# Mutating a minibinder against a bacterial acylphosphatase

Target, a bacterial acylphosphatase: MTILFSGTVQGVGFRWTAESLARRFPVTGYVRNLEDGRVEVVAEGDEPVLVEFLSAIRHSGMKNYIRGVETCWSEAQSCFKGFRISYEKK

Starting binder: SNEMIALLRAIFAEVKALVEKKLSREKAEEYKRHIAEIAKEVFGAKNADELIAPRGRLFDIIDLVADPKTRERLKKNLYKVLDLQEEEDRRRQ

The predicted pose of the binder on its target:
Amino acid sequence: MTILFSGTVQGVGFRWTAESLARRFPVTGYVRNLEDGRVEVVAEGDEPVLVEFLSAIRHSGMKNYIRGVETCWSEAQSCFKGFRISYEKK
Amino acid sequence: SNEMIALLRAIFAEVKALVEKKLSREKAEEYKRHIAEIAKEVFGAKNADELIAPRGRLFDIIDLVADPKTRERLKKNLYKVLDLQEEEDRRRQ
């Protein structure tokens, strides 16, 4: 699952919040800042768990910073060992 | 707890020093005000959930001014503070 958060989402603790919440769920993946001002979350896990994880982010202390959420579901590729903040650029 | 407070004070002091070292004078003063505001929220927090957002804002400042090794060490220490607060919250039940 790939999720794109738009709004005033950078510089407000979003990446830390996502990583901290992910510790409570059996999910793997990453969160990173995009150059266009959005925050990208890529997460793998069971679909119900991923829905709960997304809900936890949206109802967190970040909720008033989020103006839009885009989701794209995809097949898990099992390419992550945990959930962490990423600094990789494309 | 005394361990938690000491760790927080050390983290804040190091972040202030990094801001002063890495940014222009004008930007350093701006970020020092942000750090002071964050400190008020952190030391006023009543439970671990109230600590997530202000420490997230502190992490974003760390990410701006610290090299990757220092950033990862400070991030680890911030999680340690969260874990200590969660232990304290459980004991208060």

Every structure and outcome here comes from a computer prediction, not a laboratory measurement.

## Mutant 1: A53I

What happens when A53, in binder helix 3, becomes a branched isoleucine?

Result: A53I underperforms the starting design in silico. The alanine only grazes target V12 and M62, and the mutant cannot be placed reliably on the target. There may be little room here for a larger side chain.

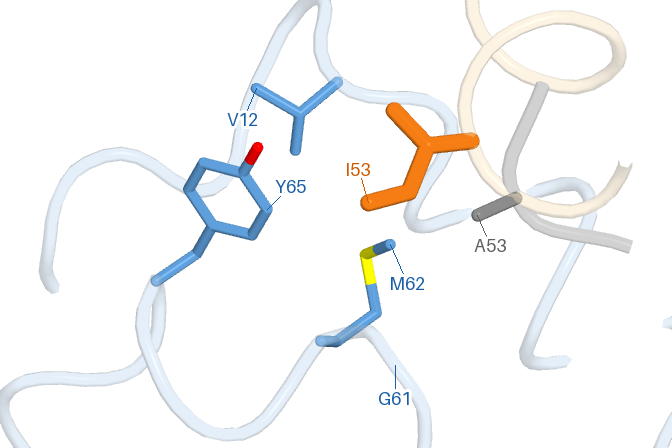
A53I near target V12, G61, M62 and Y65, with the old side chain gray, the new one orange and target residues blue. The close-ups each come from a single predicted structure, whose polar contacts are dashed; the text follows the consensus of the predictions, so the two can differ.

## Mutant 2: D49N + R71M

How does the binder fare with neutral residues at 49 in helix 3 and 71 in helix 4?

Result: The calculation strongly disfavors D49N + R71M. Binder D49 forms a salt bridge with target R24, while R71 hydrogen-bonds to and rests against target Y87. Asparagine lacks the charge and methionine the hydrogen-bond donors. No dependable complex emerges, and either mutation could be responsible.

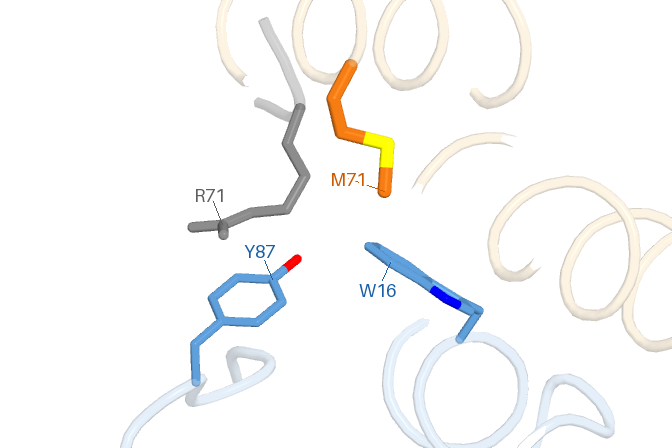
R71M beside target W16 and Y87.

## Mutant 3: A53M

Does flexible methionine suit binder position 53?

Result: A53M underperforms in silico. Alanine's light contact with target V12 and M62 gives way to an uncertain binding mode. Branched and unbranched replacements both lose ground, which suggests that size is the obstacle.

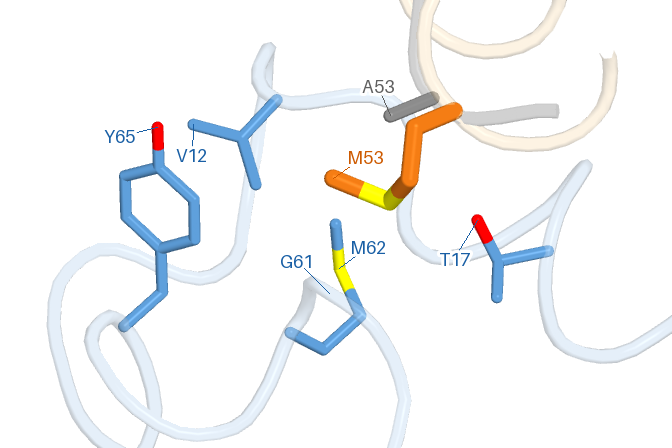
A53M among target V12, T17, G61, M62 and Y65.

## Mutant 4: D83E

What does a longer acid do at position 83 of binder helix 4?

Result: D83E is about level with the current lead, still the starting design, and is not kept. Either acid forms a salt bridge with target R23, whose flexible side chain can probably accommodate both lengths. Binder K75 loses its packing on target W16 at no evident cost.

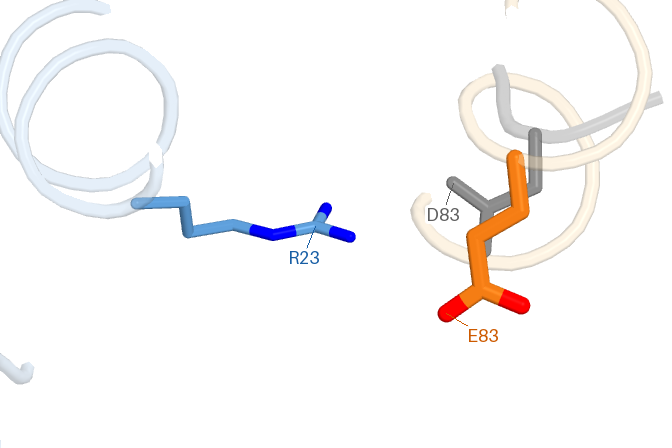
D83E with target R23.

## Mutant 5: K75E

What follows from reversing the charge at position 75 of binder helix 4?

Result: K75E is heavily disfavored by the calculation. The lysine lies against target W16 and E19 and pairs with the charge of E19. Glutamate would set acid against acid, a likely reason why the mutant finds no reliable placement.

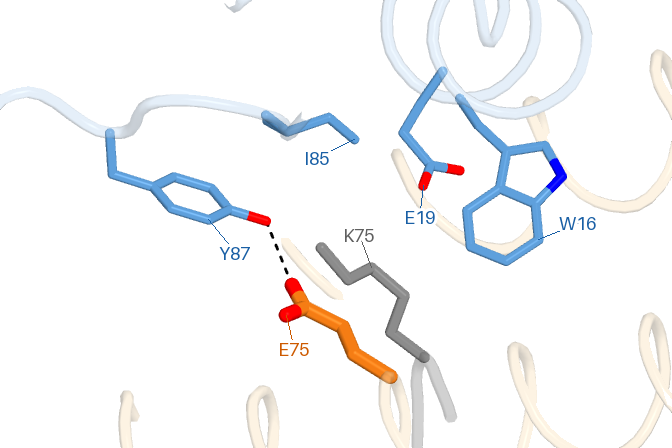
K75E near target W16, E19, I85 and Y87.

## Mutant 6: D60A

Can alanine stand in for D60 in binder helix 3?

Result: D60A underperforms by a wide margin in silico. The aspartate sits against target G11, hydrogen-bonds to the backbone of V12 and G13, and forms a salt bridge with R15. Backbone NH groups next to an arginine make a natural site for an anion. Alanine cannot satisfy such a site, which may explain why the complex becomes uncertain.

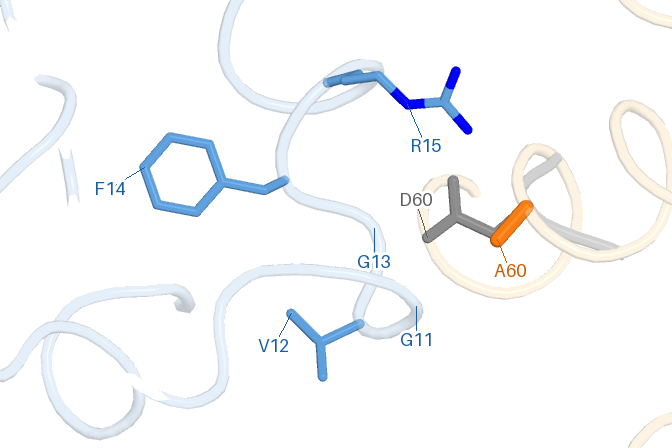
D60A laid onto the earlier design's pose, with target G11, V12, G13, F14 and R15.

## Mutant 7: D49E

How does a longer acid fare at binder position 49?

Result: The calculation strongly disfavors D49E. Glutamate retains the charge that pairs D49 with target R24, yet no trustworthy pose results. Aspartate's shorter reach may matter, though the contacts do not establish why.

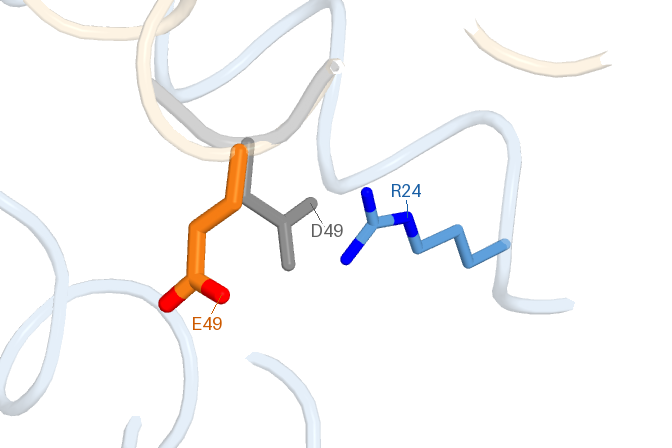
D49E laid onto the earlier design's pose, with target R24.

## Mutant 8: I52H + D60L

What if binder helix 3 takes histidine at 52 and leucine at 60?

Result: I52H + D60L falls far below the current lead in silico. Histidine puts a polar ring where isoleucine packs on target T17, and leucine removes the acid serving the target's G11–R15 segment. The mutant's placement is unresolved. Given D60A, losing the acid could suffice, so the effect of I52H remains unknown.

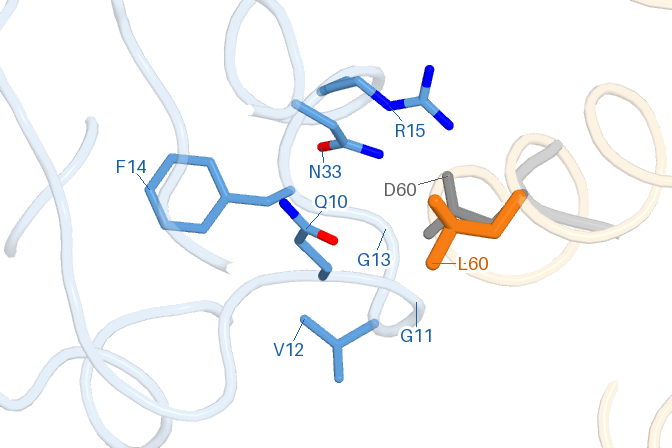
D60L laid onto the earlier design's pose, with target Q10, G11, V12, G13, F14, R15 and N33.

## Mutant 9: L78R + D83K

How does binder helix 4 respond to basic residues at 78 and 83?

Result: L78R + D83K is sharply disfavored by the calculation, with no credible pose. Arginine replaces a leucine that packs on target W16, and lysine brings a like charge to target R23, the partner of D83. Disturbed packing and repulsion are both plausible, and this mutant cannot separate them.

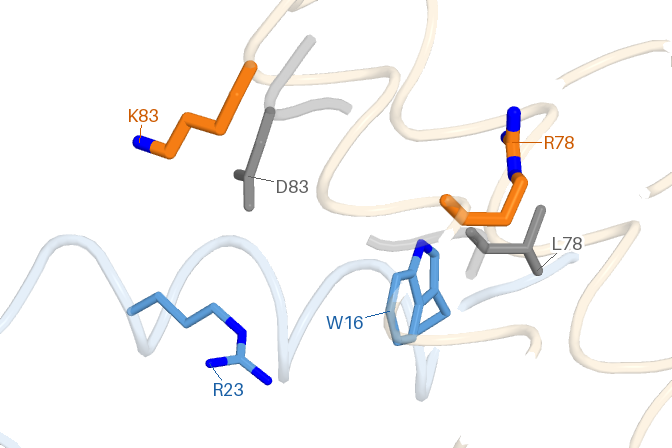
L78R + D83K with target W16 and R23.

## Mutant 10: D60E + Y79F

What comes of lengthening the binder's acid at 60 while removing the hydroxyl at 79 in helix 4?

Result: D60E + Y79F outperforms the starting design in silico and becomes the current lead. E60 keeps the salt bridge with target R15 and the hydrogen bond to the G13 backbone. It gives up the bond to V12 but packs along G11, V12 and G13.

F79 covers target W16, E19, S20 and R23 as tyrosine does, without the hydrogen bonds to E19 and S20. Elsewhere, binder I52 gains a backbone hydrogen bond to target W16, and binder R57 eases away from target V12. A closer fit of the acid may help, as may a less polar ring, but neither mutation is tested alone.

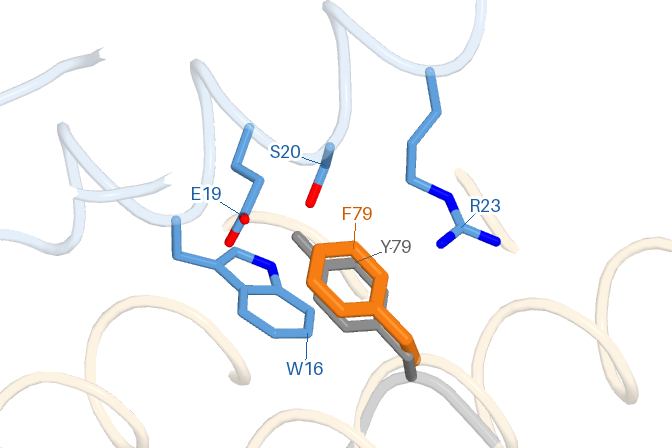
Y79F against target W16, E19, S20 and R23.

## Mutant 11: R71L

Can leucine take over from binder R71?

Result: R71L underperforms the current lead in silico. Leucine still packs on target Y87 but cannot hydrogen-bond to it. Binder D63 also loses its hold on Y87, and binder K75 its packing on target E19.

New contacts do not make up the difference: binder F59 and E72 reach Y87, and binder I52 reaches target S20. The original polar network around Y87 therefore seems to matter.

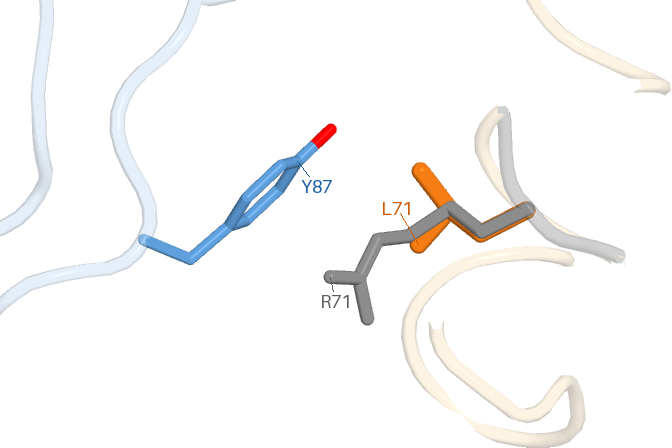
R71L beside target Y87.

## Mutant 12: R71Y

What about an aromatic ring at binder position 71?

Result: The calculation disfavors R71Y by a large margin and leaves its position on the target in doubt. Tyrosine can donate a hydrogen bond, but its rigid ring probably cannot reproduce the way arginine both bonds to and lies along target Y87.

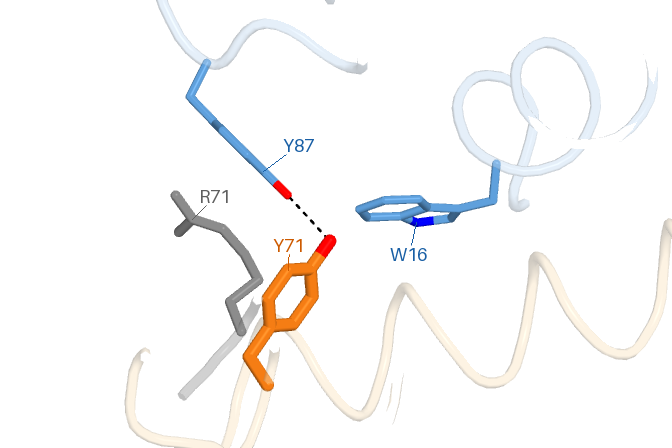
R71Y near target W16 and Y87.

## Mutant 13: R57Y

How does tyrosine fare at position 57 of binder helix 3?

Result: R57Y greatly underperforms in silico and yields no well-defined complex. In the current lead, R57 only brushes target V12 and G13, so its contacts do not explain a drop this large.

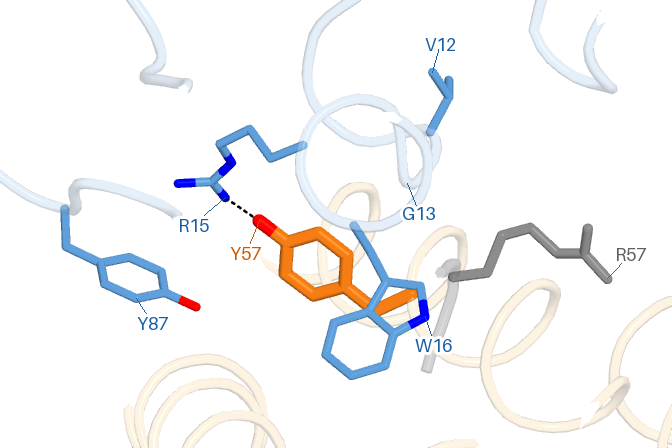
R57Y with target V12, G13, R15, W16 and Y87.

## Mutant 14: F59S + D63E

What happens with serine at 59 and glutamate at 63 in binder helix 3?

Result: F59S + D63E is strongly disfavored by the calculation. Serine removes the ring that packs on target W16 and I85. Glutamate lengthens an acid that pairs with target R15 and hydrogen-bonds to Y87. Lost hydrophobic contact, altered reach or both could account for the unreliable pose.

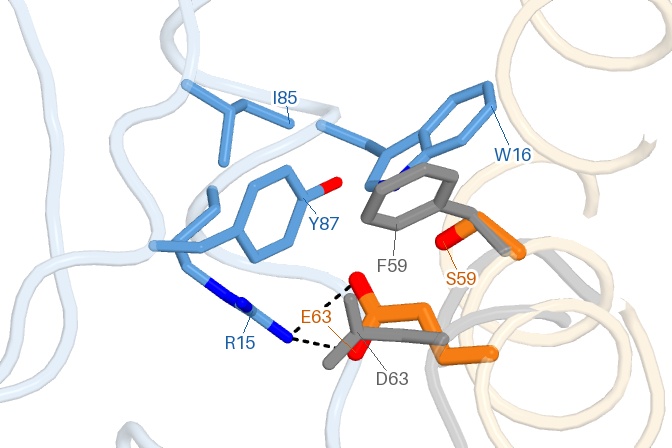
F59S + D63E with target R15, W16, I85 and Y87.

## Mutant 15: R55H

What does histidine do in place of R55 in binder helix 3?

Result: R55H outperforms the current lead by a wide margin in silico and replaces it, carrying D60E + Y79F forward. Both side chains pack on target W16. Binder I52 gains contact with target S20, while binder K75 stops packing on target E19 and binder E86 loses a salt bridge with target R24.

A compact, largely neutral ring may sit better against tryptophan than a long charged chain does. These contact changes alone do not explain the size of the gain.

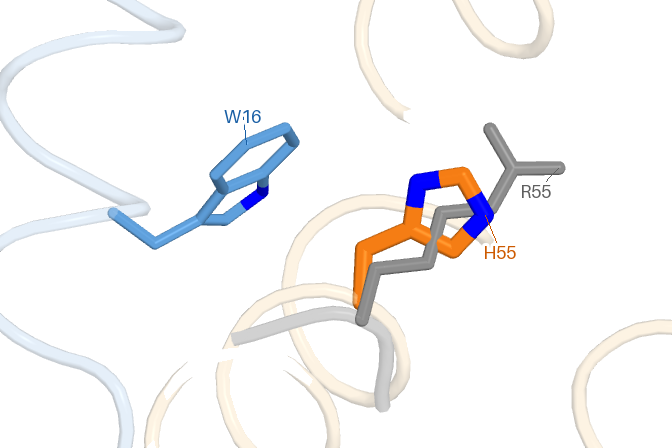
R55H against target W16.

## Mutant 16: L78P

How does proline behave at position 78 of binder helix 4?

Result: L78P underperforms severely in silico. Proline still touches target W16, and binder E86 regains its salt bridge with target R24, but binder R71 loses its hydrogen bond to target Y87. Lacking a backbone NH, proline probably distorts the helix that presents R71, K75 and F79.

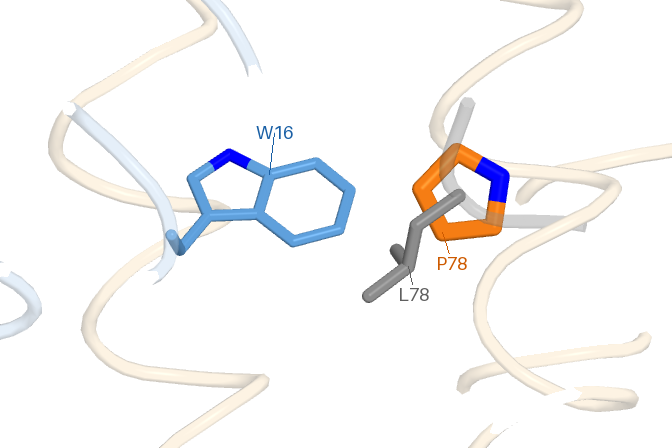
L78P beside target W16.

## Mutant 17: R57V

Does a small hydrophobic residue suit binder position 57?

Result: The calculation strongly disfavors R57V and gives it no settled binding mode. As with R57Y, arginine's faint contact with target V12 and G13 offers little explanation. Its charge or its tendency to support a helix may matter.

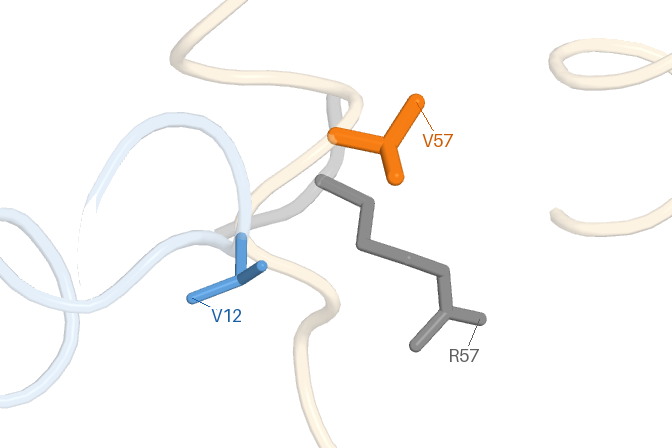
R57V laid onto the earlier design's pose, with target V12.

## The final design

The best design carries R55H + D60E + Y79F. It far outperforms the starting design in silico, and its interface is predicted with confidence.

Final binder: SNEMIALLRAIFAEVKALVEKKLSREKAEEYKRHIAEIAKEVFGAKNADELIAPHGRLFEIIDLVADPKTRERLKKNLFKVLDLQEEEDRRRQ

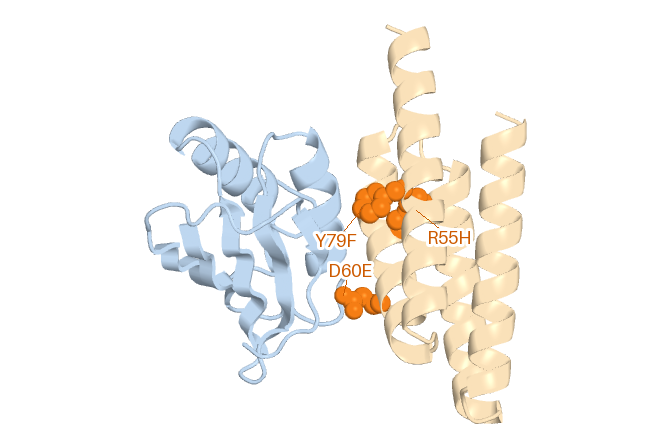
The whole final complex, with the target pale blue, the binder pale orange and the side chains that differ from the start as orange spheres.

## What this target wants

The predictions favor surrounding target W16 with rings and hydrophobic side chains: binder H55, F59, L78 and F79, with I52 on neighboring target T17 and S20. Histidine at 55 is the clearest single gain, whereas F79 is supported only together with E60.

They also favor complementary charges. Binder position 60 needs an acid for the target's G11–G13 loop and R15, and D63 links target R15 with Y87. Aspartate is preferred at 49, facing target R24, while either acid serves at 83, facing target R23. Binder K75 pairs with target E19, and R71 provides both packing and a hydrogen bond to target Y87.

The calculation disfavors bulk at binder position 53, an acid at 75, proline at 78, and the replacements tried at 71. It also favors keeping binder R57, although that residue makes little direct contact with the target.